# Tuning an antibody against a DUF7736 protein

The target is a DUF7736 domain-containing protein from Lactococcus lactis.

Target sequence: MTKIANNKLITKRDLAILTAYTGYMFGEFLDFHEYSEELLGHRIFTNEYKNIELTKKLHKCSKQDFLELHEKLIQEAEK

Starting antibody Fv, numbered sequentially along each chain: VH: QVQLQQSGAELSKPGASVKMSCKASGYTSTFPAIHWIKQRPGQGLEWIGYIHLRTGFTEYNQNFKDKATLTADKSSSTAYMELSSLTSEDSAVYYCARLVGKDRYWGQGTTLTVSS VL: DIQLTQSPSSLAVSAGDNVTMSCKSSQSLLDEVLGDNPLAWYQQKPGQSPKLLIYWYRPGNSGVPDRFTGSGSGTDFTLTISRVQVEDLAIYYCHQDSGPGTFGGGTKLEIK

Folding the sequences together gives this model.
């Protein structure tokens, strides 16, 4: 069974990546919000997060970060 | 200390294309979106578009969709802008910039001169 | 698209004067949940790239003098420069970064 990383291995940014990719909140809203604005390159009004088109865009744009996070977690589990 | 270093001045002929670069350095977190801005002599600032350095995702000002092409090299943290079918109206200083959030900074600009 | 209209387009003042300039947005920039209005003010001196002065209520880069202040909310925003100095000669731009980011047309400040 793969052990999910301890606090040392999971950062605020990692939780924001998981939130953006999956649509489920994994950490603090402000960390997710800052990541999302950085990821999309523009300001996001808070009420826009209910818009499915924004959710699709966050999923698409965060995919590379998510895959890198997944690889990080797999490598740690194999130790 | 984040820096955006732009490629040097360009002199081009009408009808040609030019490609300029913007290298991001000195950051400890990802600031992946690079915006491009045009400023003609004596004129204001005109947003061209942005590119996400890691994913290559782009958005363009409608006025520049057929003029500018944005690309990125994620391994070197470098954004590129190619301008096609050059005319004298394309003579300007072109800036790359980080324009989101509280930490904002601009490259030094690349001057393009299109002359016949 | 959100359009920003700056006024006046130019003004000339004496050193030591207080100056205000306006930026009006075609749509509200207020996020009612977070309570922020992230409008930016940039200074562009001749021959230089723009420099961030104010990001909403906060000074942008370190070294921005306290005499630069931003105010406003929603659609109406003001940059105030107290005790204007000769080195404040520049064009001042407002900028919003929602959707496609947009710049105002600029206000040129000249010192007599």
């Amino acid at each position: 069974m793969t052990k999910i990383a301890n606090n040392k291995l999971i950062t605020k940014r990692d939780l924001a990546i998981l939130t953006a990719y999956t649509g489920y909140m994994f950490g603090e809203f402000l960390d997710f919000h800052e990541y999302s604005e950085e990821l999309l390159g523009h300001r996001i009004f808070t009420n826009e997060y209910k818009n499915i088109e924004l959710t699709k865009k966050l999923h698409k744009c965060s995919k590379q970060d998510f895959l890198e996070l997944h690889e990080k977690l797999i490598q740690e589990a194999e130790k | 200390q984040v820096q955006l270093q732009q490629s040097g001045a360009e002199l081009s002929k009408p009808g040609a294309s030019v490609k300029m670069s913007c290298k991001a350095s000195g950051y400890t977190s990802t600031f992946p979106a690079i915006h491009w801005i045009k400023q003609r002599p004596g004129q204001g600032l005109e947003w061209i578009g942005y590119i996400h350095l890691r994913t290559g995702f782009t958005e363009y000002n409608q006025n520049f969709k057929d003029k500018a092409t944005l690309t990125a090299d994620k391994s070197s943290s470098t954004a590129y802008m190619e301008l096609s079918s050059l005319t004298s109206e394309d003579s300007a200083v072109y800036y790359c910039a980080r324009l989101v959030g509280k930490d904002r900074y601009w490259g030094q600009g690349t001057t393009l001169t299109v002359s016949s | 698209d959100i359009q920003l209209t700056q006024s006046p387009s130019s003004l000339a003042v004496s050193a030591g004067d207080n100056v205000t300039m306006s930026c009006k947005s075609s749509q509200s920039l207020l996020d009612e949940v977070l309570g922020d209005n992230p409008l930016a003010w940039y200074q562009q001196k001749p021959g230089q790239s723009p420099k961030l002065l104010i990001y909403w209520y906060r000074p942008g880069n370190s070294g921005v003098p306290d005499r630069f202040t931003g105010s406003g909310s929603g659609t109406d925003f003001t940059l105030t420069i107290s005790r204007v100095q000769v080195e404040d000669l520049a064009i001042y731009y407002c900028h919003q970064d929602s959707g496609p980011g947009t710049f105002g047309g600029g206000t040129k400040l000249e010192i007599k």

All structures and outcomes here are computed predictions, not laboratory measurements.

## Round 1: What does heavy H52W/E59P do?

Prediction: The pair is expected to hurt, so the starting antibody remains the working design. Heavy His52 hydrogen-bonds to the backbone of target Leu39, and heavy Glu59 forms a salt bridge with target Lys57. The variant has no reliable pose, perhaps because tryptophan crowds the site or proline removes the charge and strains the loop.

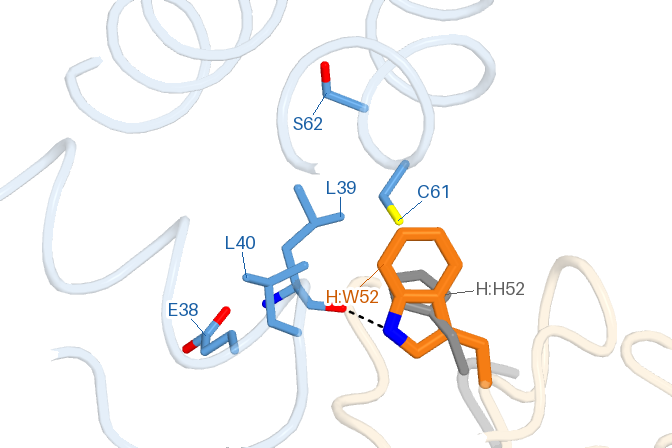
Heavy H52W near target Leu39 and Cys61, with the old side chain gray, the new one orange and target residues blue. Here and below, any dashes link polar atoms that lie close in one sampled model; only those that persist from model to model count as bonds in the text.

## Round 2: How about heavy A33S/F57L with light P38Y?

Prediction: Predicted affinity is higher, and this becomes the working design. Light Pro38 touched only target Arg43; tyrosine lies against Arg43, Ile44 and Phe45 and adds hydrogen bonds to Arg43 and the Ile44 backbone. Heavy Ser33 bonds to the backbone of target Glu38, while heavy Leu57 keeps target Cys61 but loses Lys57. The tyrosine's reach plausibly matters, though it is not tested alone.

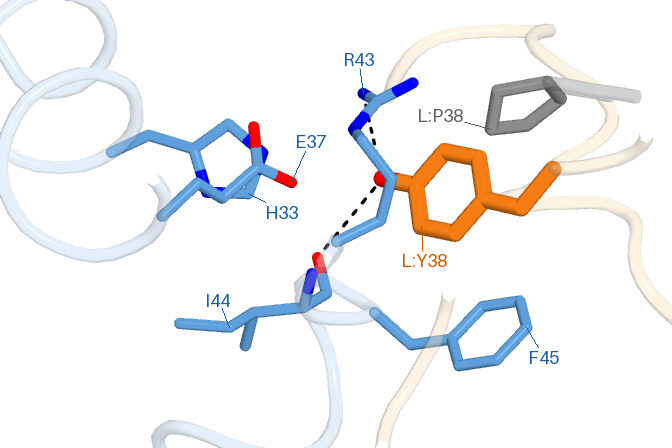
Light P38Y beside target Arg43, Ile44 and Phe45.

## Round 3: What follows from heavy Y50D and light D31S/Y38D?

Prediction: Predicted affinity falls sharply, and no dependable pose emerges. Heavy Tyr50 rested on target Leu40 and Gly41, and light Asp31 hydrogen-bonded to target Thr46. Aspartate probably cannot cover the surface that either tyrosine did.

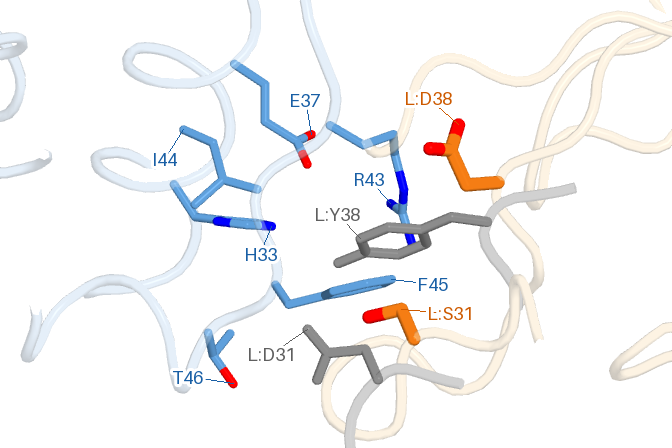
Light Y38D and D31S near target Arg43, Phe45 and Thr46.

## Round 4: Where does heavy F31Q/L99R with light S98A lead?

Prediction: Little change is expected, and the working design stays. Heavy Gln31 gains contact with target Glu38, but heavy Arg99 brings a positive charge close to target Arg43, so the effects may cancel. Light Ala98 sits against target Arg43 and Phe45 just as serine did.

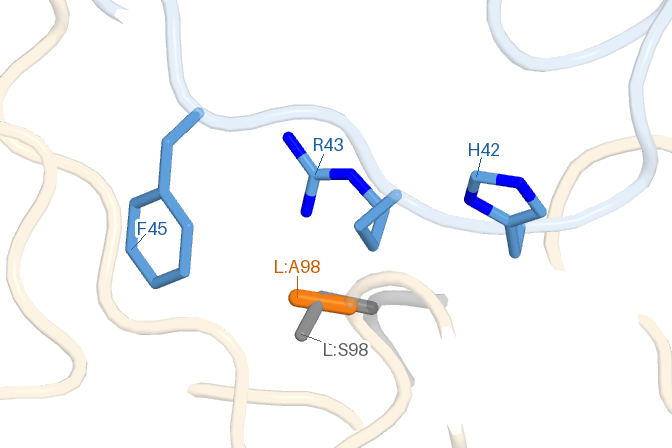
Light S98A beside target Arg43 and Phe45.

## Round 5: What about light L29S/L30M/D36S/G99I?

Prediction: These mutations are expected to hurt. Light Ser36 gives up aspartate's salt bridge to target Arg43, and light Ile99 rests on target His42 where glycine made a backbone hydrogen bond. Light positions 29 and 30 only graze the target, so the lost polar contacts are likelier causes.

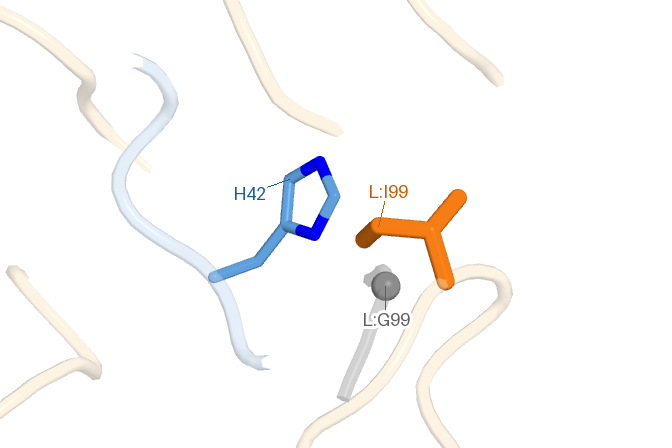
Light G99I next to target His42.

## Round 6: How does heavy S33R with light S98D fare?

Prediction: Much lower affinity is predicted, with no trustworthy pose. Heavy Ser33 sat against the backbone of target Glu38, where arginine may not fit. Light Asp98 could attract target Arg43, but may also bury a charge against Phe45.

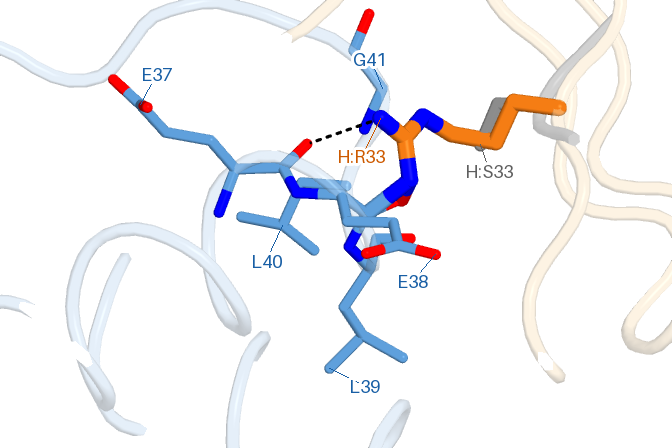
Heavy S33R near target Glu38, Leu40 and Gly41.

## Round 7: What comes of heavy Y50L/H52Y/E59I plus light L34F?

Prediction: The set is expected to hurt badly. The original heavy residues engaged target Leu39 to Gly41 and Lys57, and light Leu34 leaned on target His33. The mutations remove a hydroxyl and a charge while enlarging two side chains, but without a credible pose the cause stays open.

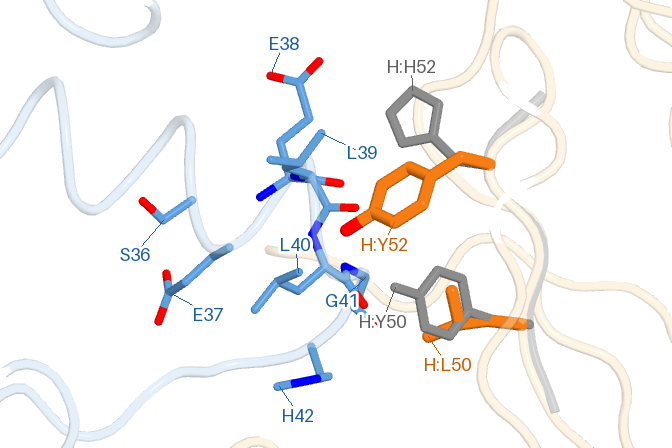
Heavy H52Y and Y50L, overlaid on the earlier pose, near target Leu39, Leu40 and Gly41.

## Round 8: And heavy S33E with light Y38T?

Prediction: Predicted affinity is far lower, and the pose is uncertain. Heavy Glu33 would put a longer, negative side chain near target Glu38. Light Thr38 is probably too short to span target Arg43 to Phe45 as tyrosine does.

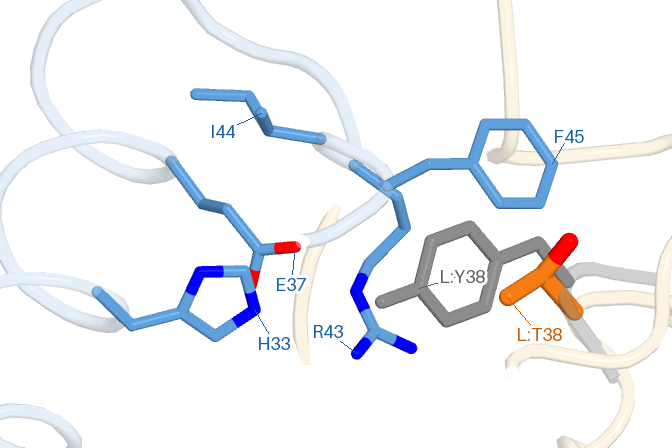
Light Y38T, overlaid on the earlier pose, near target Arg43, Ile44 and Phe45.

## Round 9: What is the effect of light L29Q/V33T/S98Y?

Prediction: A large drop in affinity is predicted. Light Gln29, Thr33 and Tyr98 gain hydrogen bonds to target Arg43, Thr46 and Glu48, respectively. However, light position 98 stops packing on Arg43, and light Gly99 loses its bond to target His42. The bulky tyrosine may disturb this loop, though the contacts do not fully explain so large a loss.

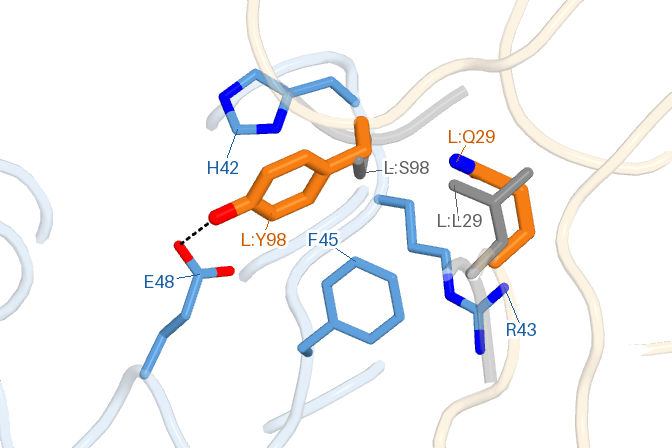
Light S98Y and L29Q near target Arg43, Phe45 and Glu48.

## Round 10: What happens with heavy E59M and light D97Y?

Prediction: This pair is expected to hurt considerably. Heavy Met59 cannot keep the salt bridge to target Lys57. Light Tyr97 preserves the backbone bond to target Arg43, but shifts its packing to His42. Both mutations remove an acid near a positive target residue, a plausible cost.

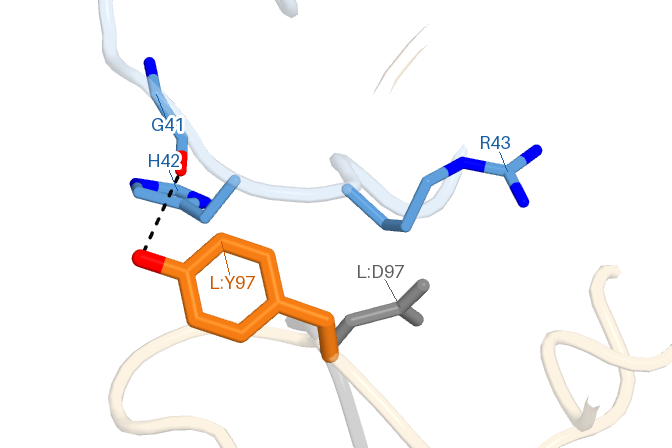
Light D97Y beside target His42 and Arg43.

## Round 11: How does heavy P32Y/R54Q with light P59T/S98A compare?

Prediction: The combination is expected to help and becomes the working design. Heavy Pro32 had no lasting contact; tyrosine hydrogen-bonds to target Arg13 and Asp65 and lies against Glu38 and Leu39. Heavy Gln54 touches target Gln64, giving up arginine's salt bridges to Asp65 and Glu68 but also its like-charge approach to Arg13. Light Thr59 stays off the target and light Ala98 keeps serine's contacts, so the heavy mutations seem the likelier source.

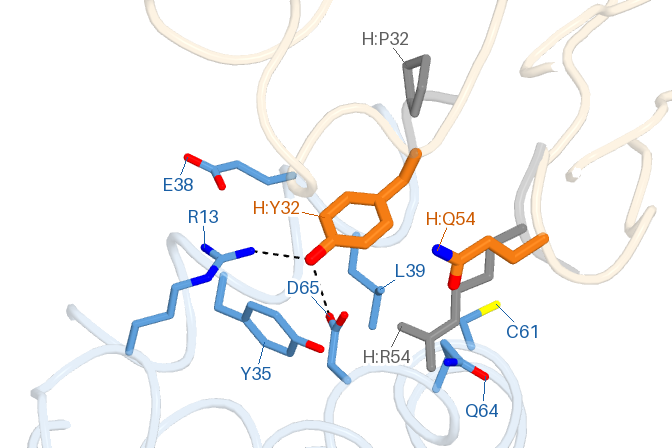
Heavy P32Y and R54Q near target Arg13, Leu39, Gln64 and Asp65, with the old binder overlaid on the new pose.

## Round 12: What does light Y38Q/W56Y change?

Prediction: Predicted affinity is lower. Light Gln38 still touches target Arg43, but loses tyrosine's hold on Ile44 and Phe45. Light position 56 is peripheral with either side chain, which points toward the missing ring at 38.

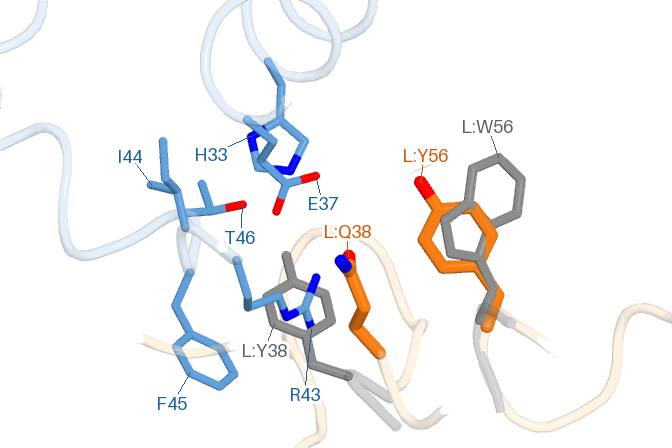
Light Y38Q and W56Y near target Glu37, Arg43 and Phe45.

## Round 13: What about heavy T55D with light D31H?

Prediction: Expected affinity drops steeply, and the pose becomes unreliable. Heavy Thr55 nestled against target Lys60 and Cys61, while light Asp31 bonded to both the backbone and side chain of target Thr46. Histidine may be unable to reproduce that compact arrangement.

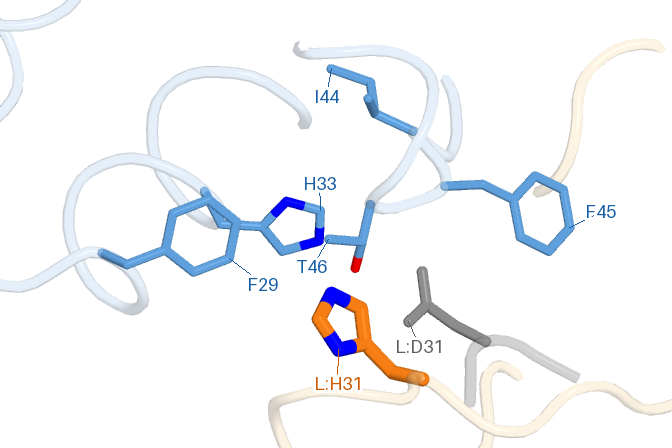
Light D31H near target Phe45 and Thr46.

## Round 14: How do heavy Y32A/R98S and light D36K perform?

Prediction: They are expected to hurt. Heavy Ala32 loses tyrosine's hydrogen bonds and most of its packing, and light Lys36 forfeits the salt bridge to target Arg43. Heavy Arg98 only brushed target Glu38, so the other two losses probably matter more.

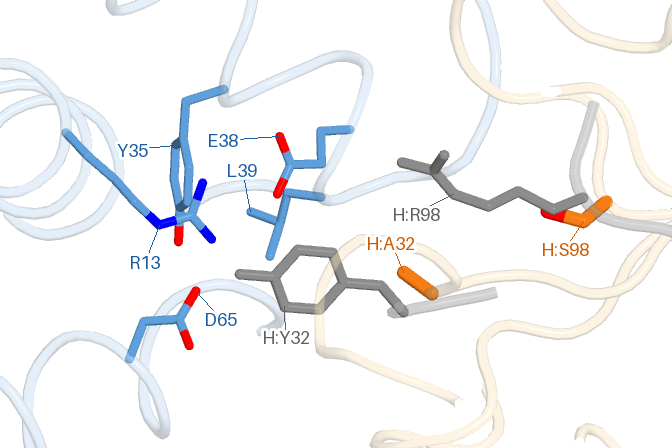
Heavy Y32A and R98S near target Arg13, Glu38 and Asp65.

## Round 15: What does heavy T30K/S33A bring?

Prediction: Predicted affinity rises, making this the working design. Heavy Thr30 rested on target Arg13; lysine reaches target Asp65 and Glu68, restoring the salt bridges once made by heavy Arg54. Heavy position 33, back to alanine, only grazes the target before and after, so lysine is the probable contributor. Heavy Tyr50 also gains a hydrogen bond to target Lys57.

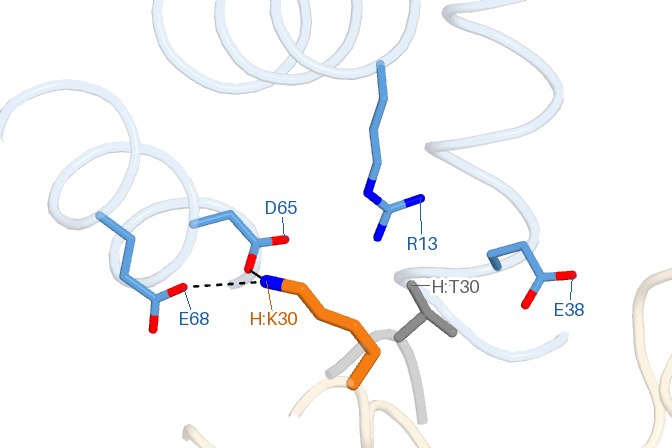
Heavy T30K near target Arg13, Asp65 and Glu68.

## Round 16: Where do heavy T55L and light L29R/L34D land?

Prediction: Lower affinity is predicted. Heavy Leu55 keeps threonine's contacts, and light Arg29 gains packing on target Phe45. Light Asp34, however, loses leucine's close fit against target His33 and Thr46, suggesting that this spot prefers a nonpolar side chain.

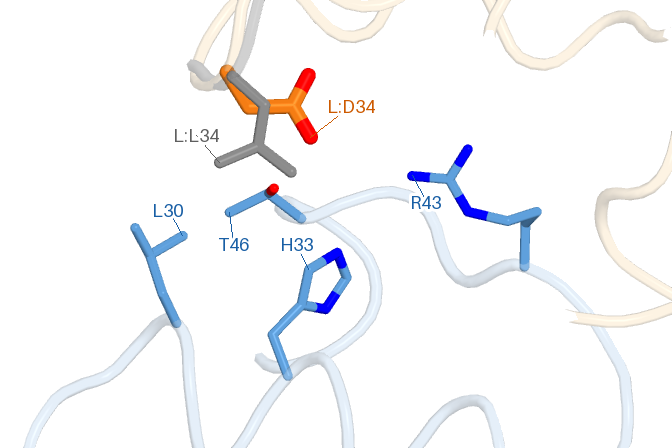
Light L34D near target His33, Arg43 and Thr46.

## Round 17: What results from heavy Y50F with light S28N/L30D?

Prediction: The change is expected to hurt and is not kept. Heavy Phe50 still lies against target His42 but lacks the hydroxyl that bonded to target Lys57. Both light positions remain marginal neighbors of target Phe45, making that lost bond the simplest explanation.

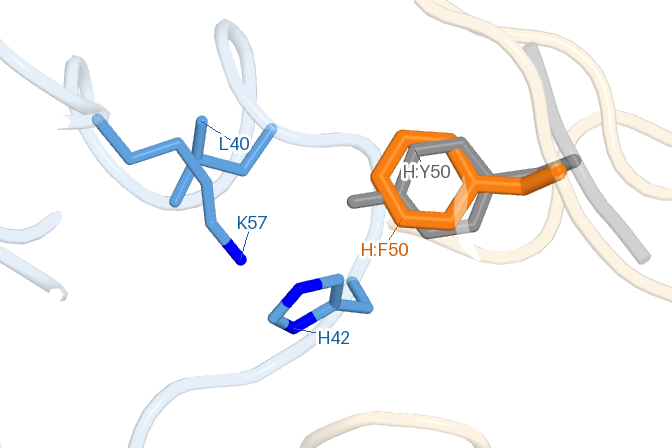
Heavy Y50F near target His42 and Lys57.

## The final design

The best design comes from round 15, with far higher predicted affinity than the start and a confidently modelled interface. It carries heavy T30K/P32Y/R54Q/F57L and light P38Y/P59T/S98A.

Final sequence: VH: QVQLQQSGAELSKPGASVKMSCKASGYTSKFYAIHWIKQRPGQGLEWIGYIHLQTGLTEYNQNFKDKATLTADKSSSTAYMELSSLTSEDSAVYYCARLVGKDRYWGQGTTLTVSS VL: DIQLTQSPSSLAVSAGDNVTMSCKSSQSLLDEVLGDNYLAWYQQKPGQSPKLLIYWYRTGNSGVPDRFTGSGSGTDFTLTISRVQVEDLAIYYCHQDAGPGTFGGGTKLEIK

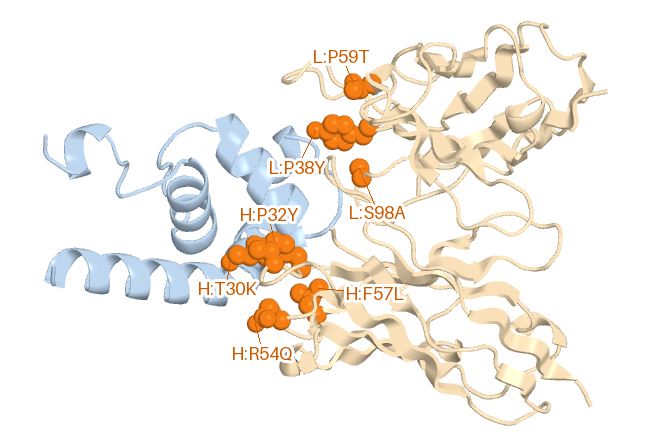
The final complex, with the target pale blue, the binder pale orange and side chains that differ from the start as orange spheres.

## What this target wants

Along the target's Gly41 to Thr46 stretch, the predictions favor tyrosine at light 38, aspartate at light 31 for Thr46, and aspartates at light 36 and 97 around Arg43. Light 34 suits leucine, while small residues at light 98 and 99 appear to preserve the close approach to target His42 and Arg43.

On the target's helices, they favor tyrosine at heavy 32 between Arg13 and Asp65, lysine at heavy 30 for Asp65 and Glu68, and heavy Tyr50 and Glu59 for Lys57. Heavy 33 seems best kept small.

The predictions disfavor replacing the tyrosines at heavy 32, heavy 50 or light 38, removing those acids, or adding bulk or charge at heavy 33 and light 98. Extra hydrogen bonds alone do not ensure higher predicted affinity. Since every round combines mutations, each single-position preference remains an inference.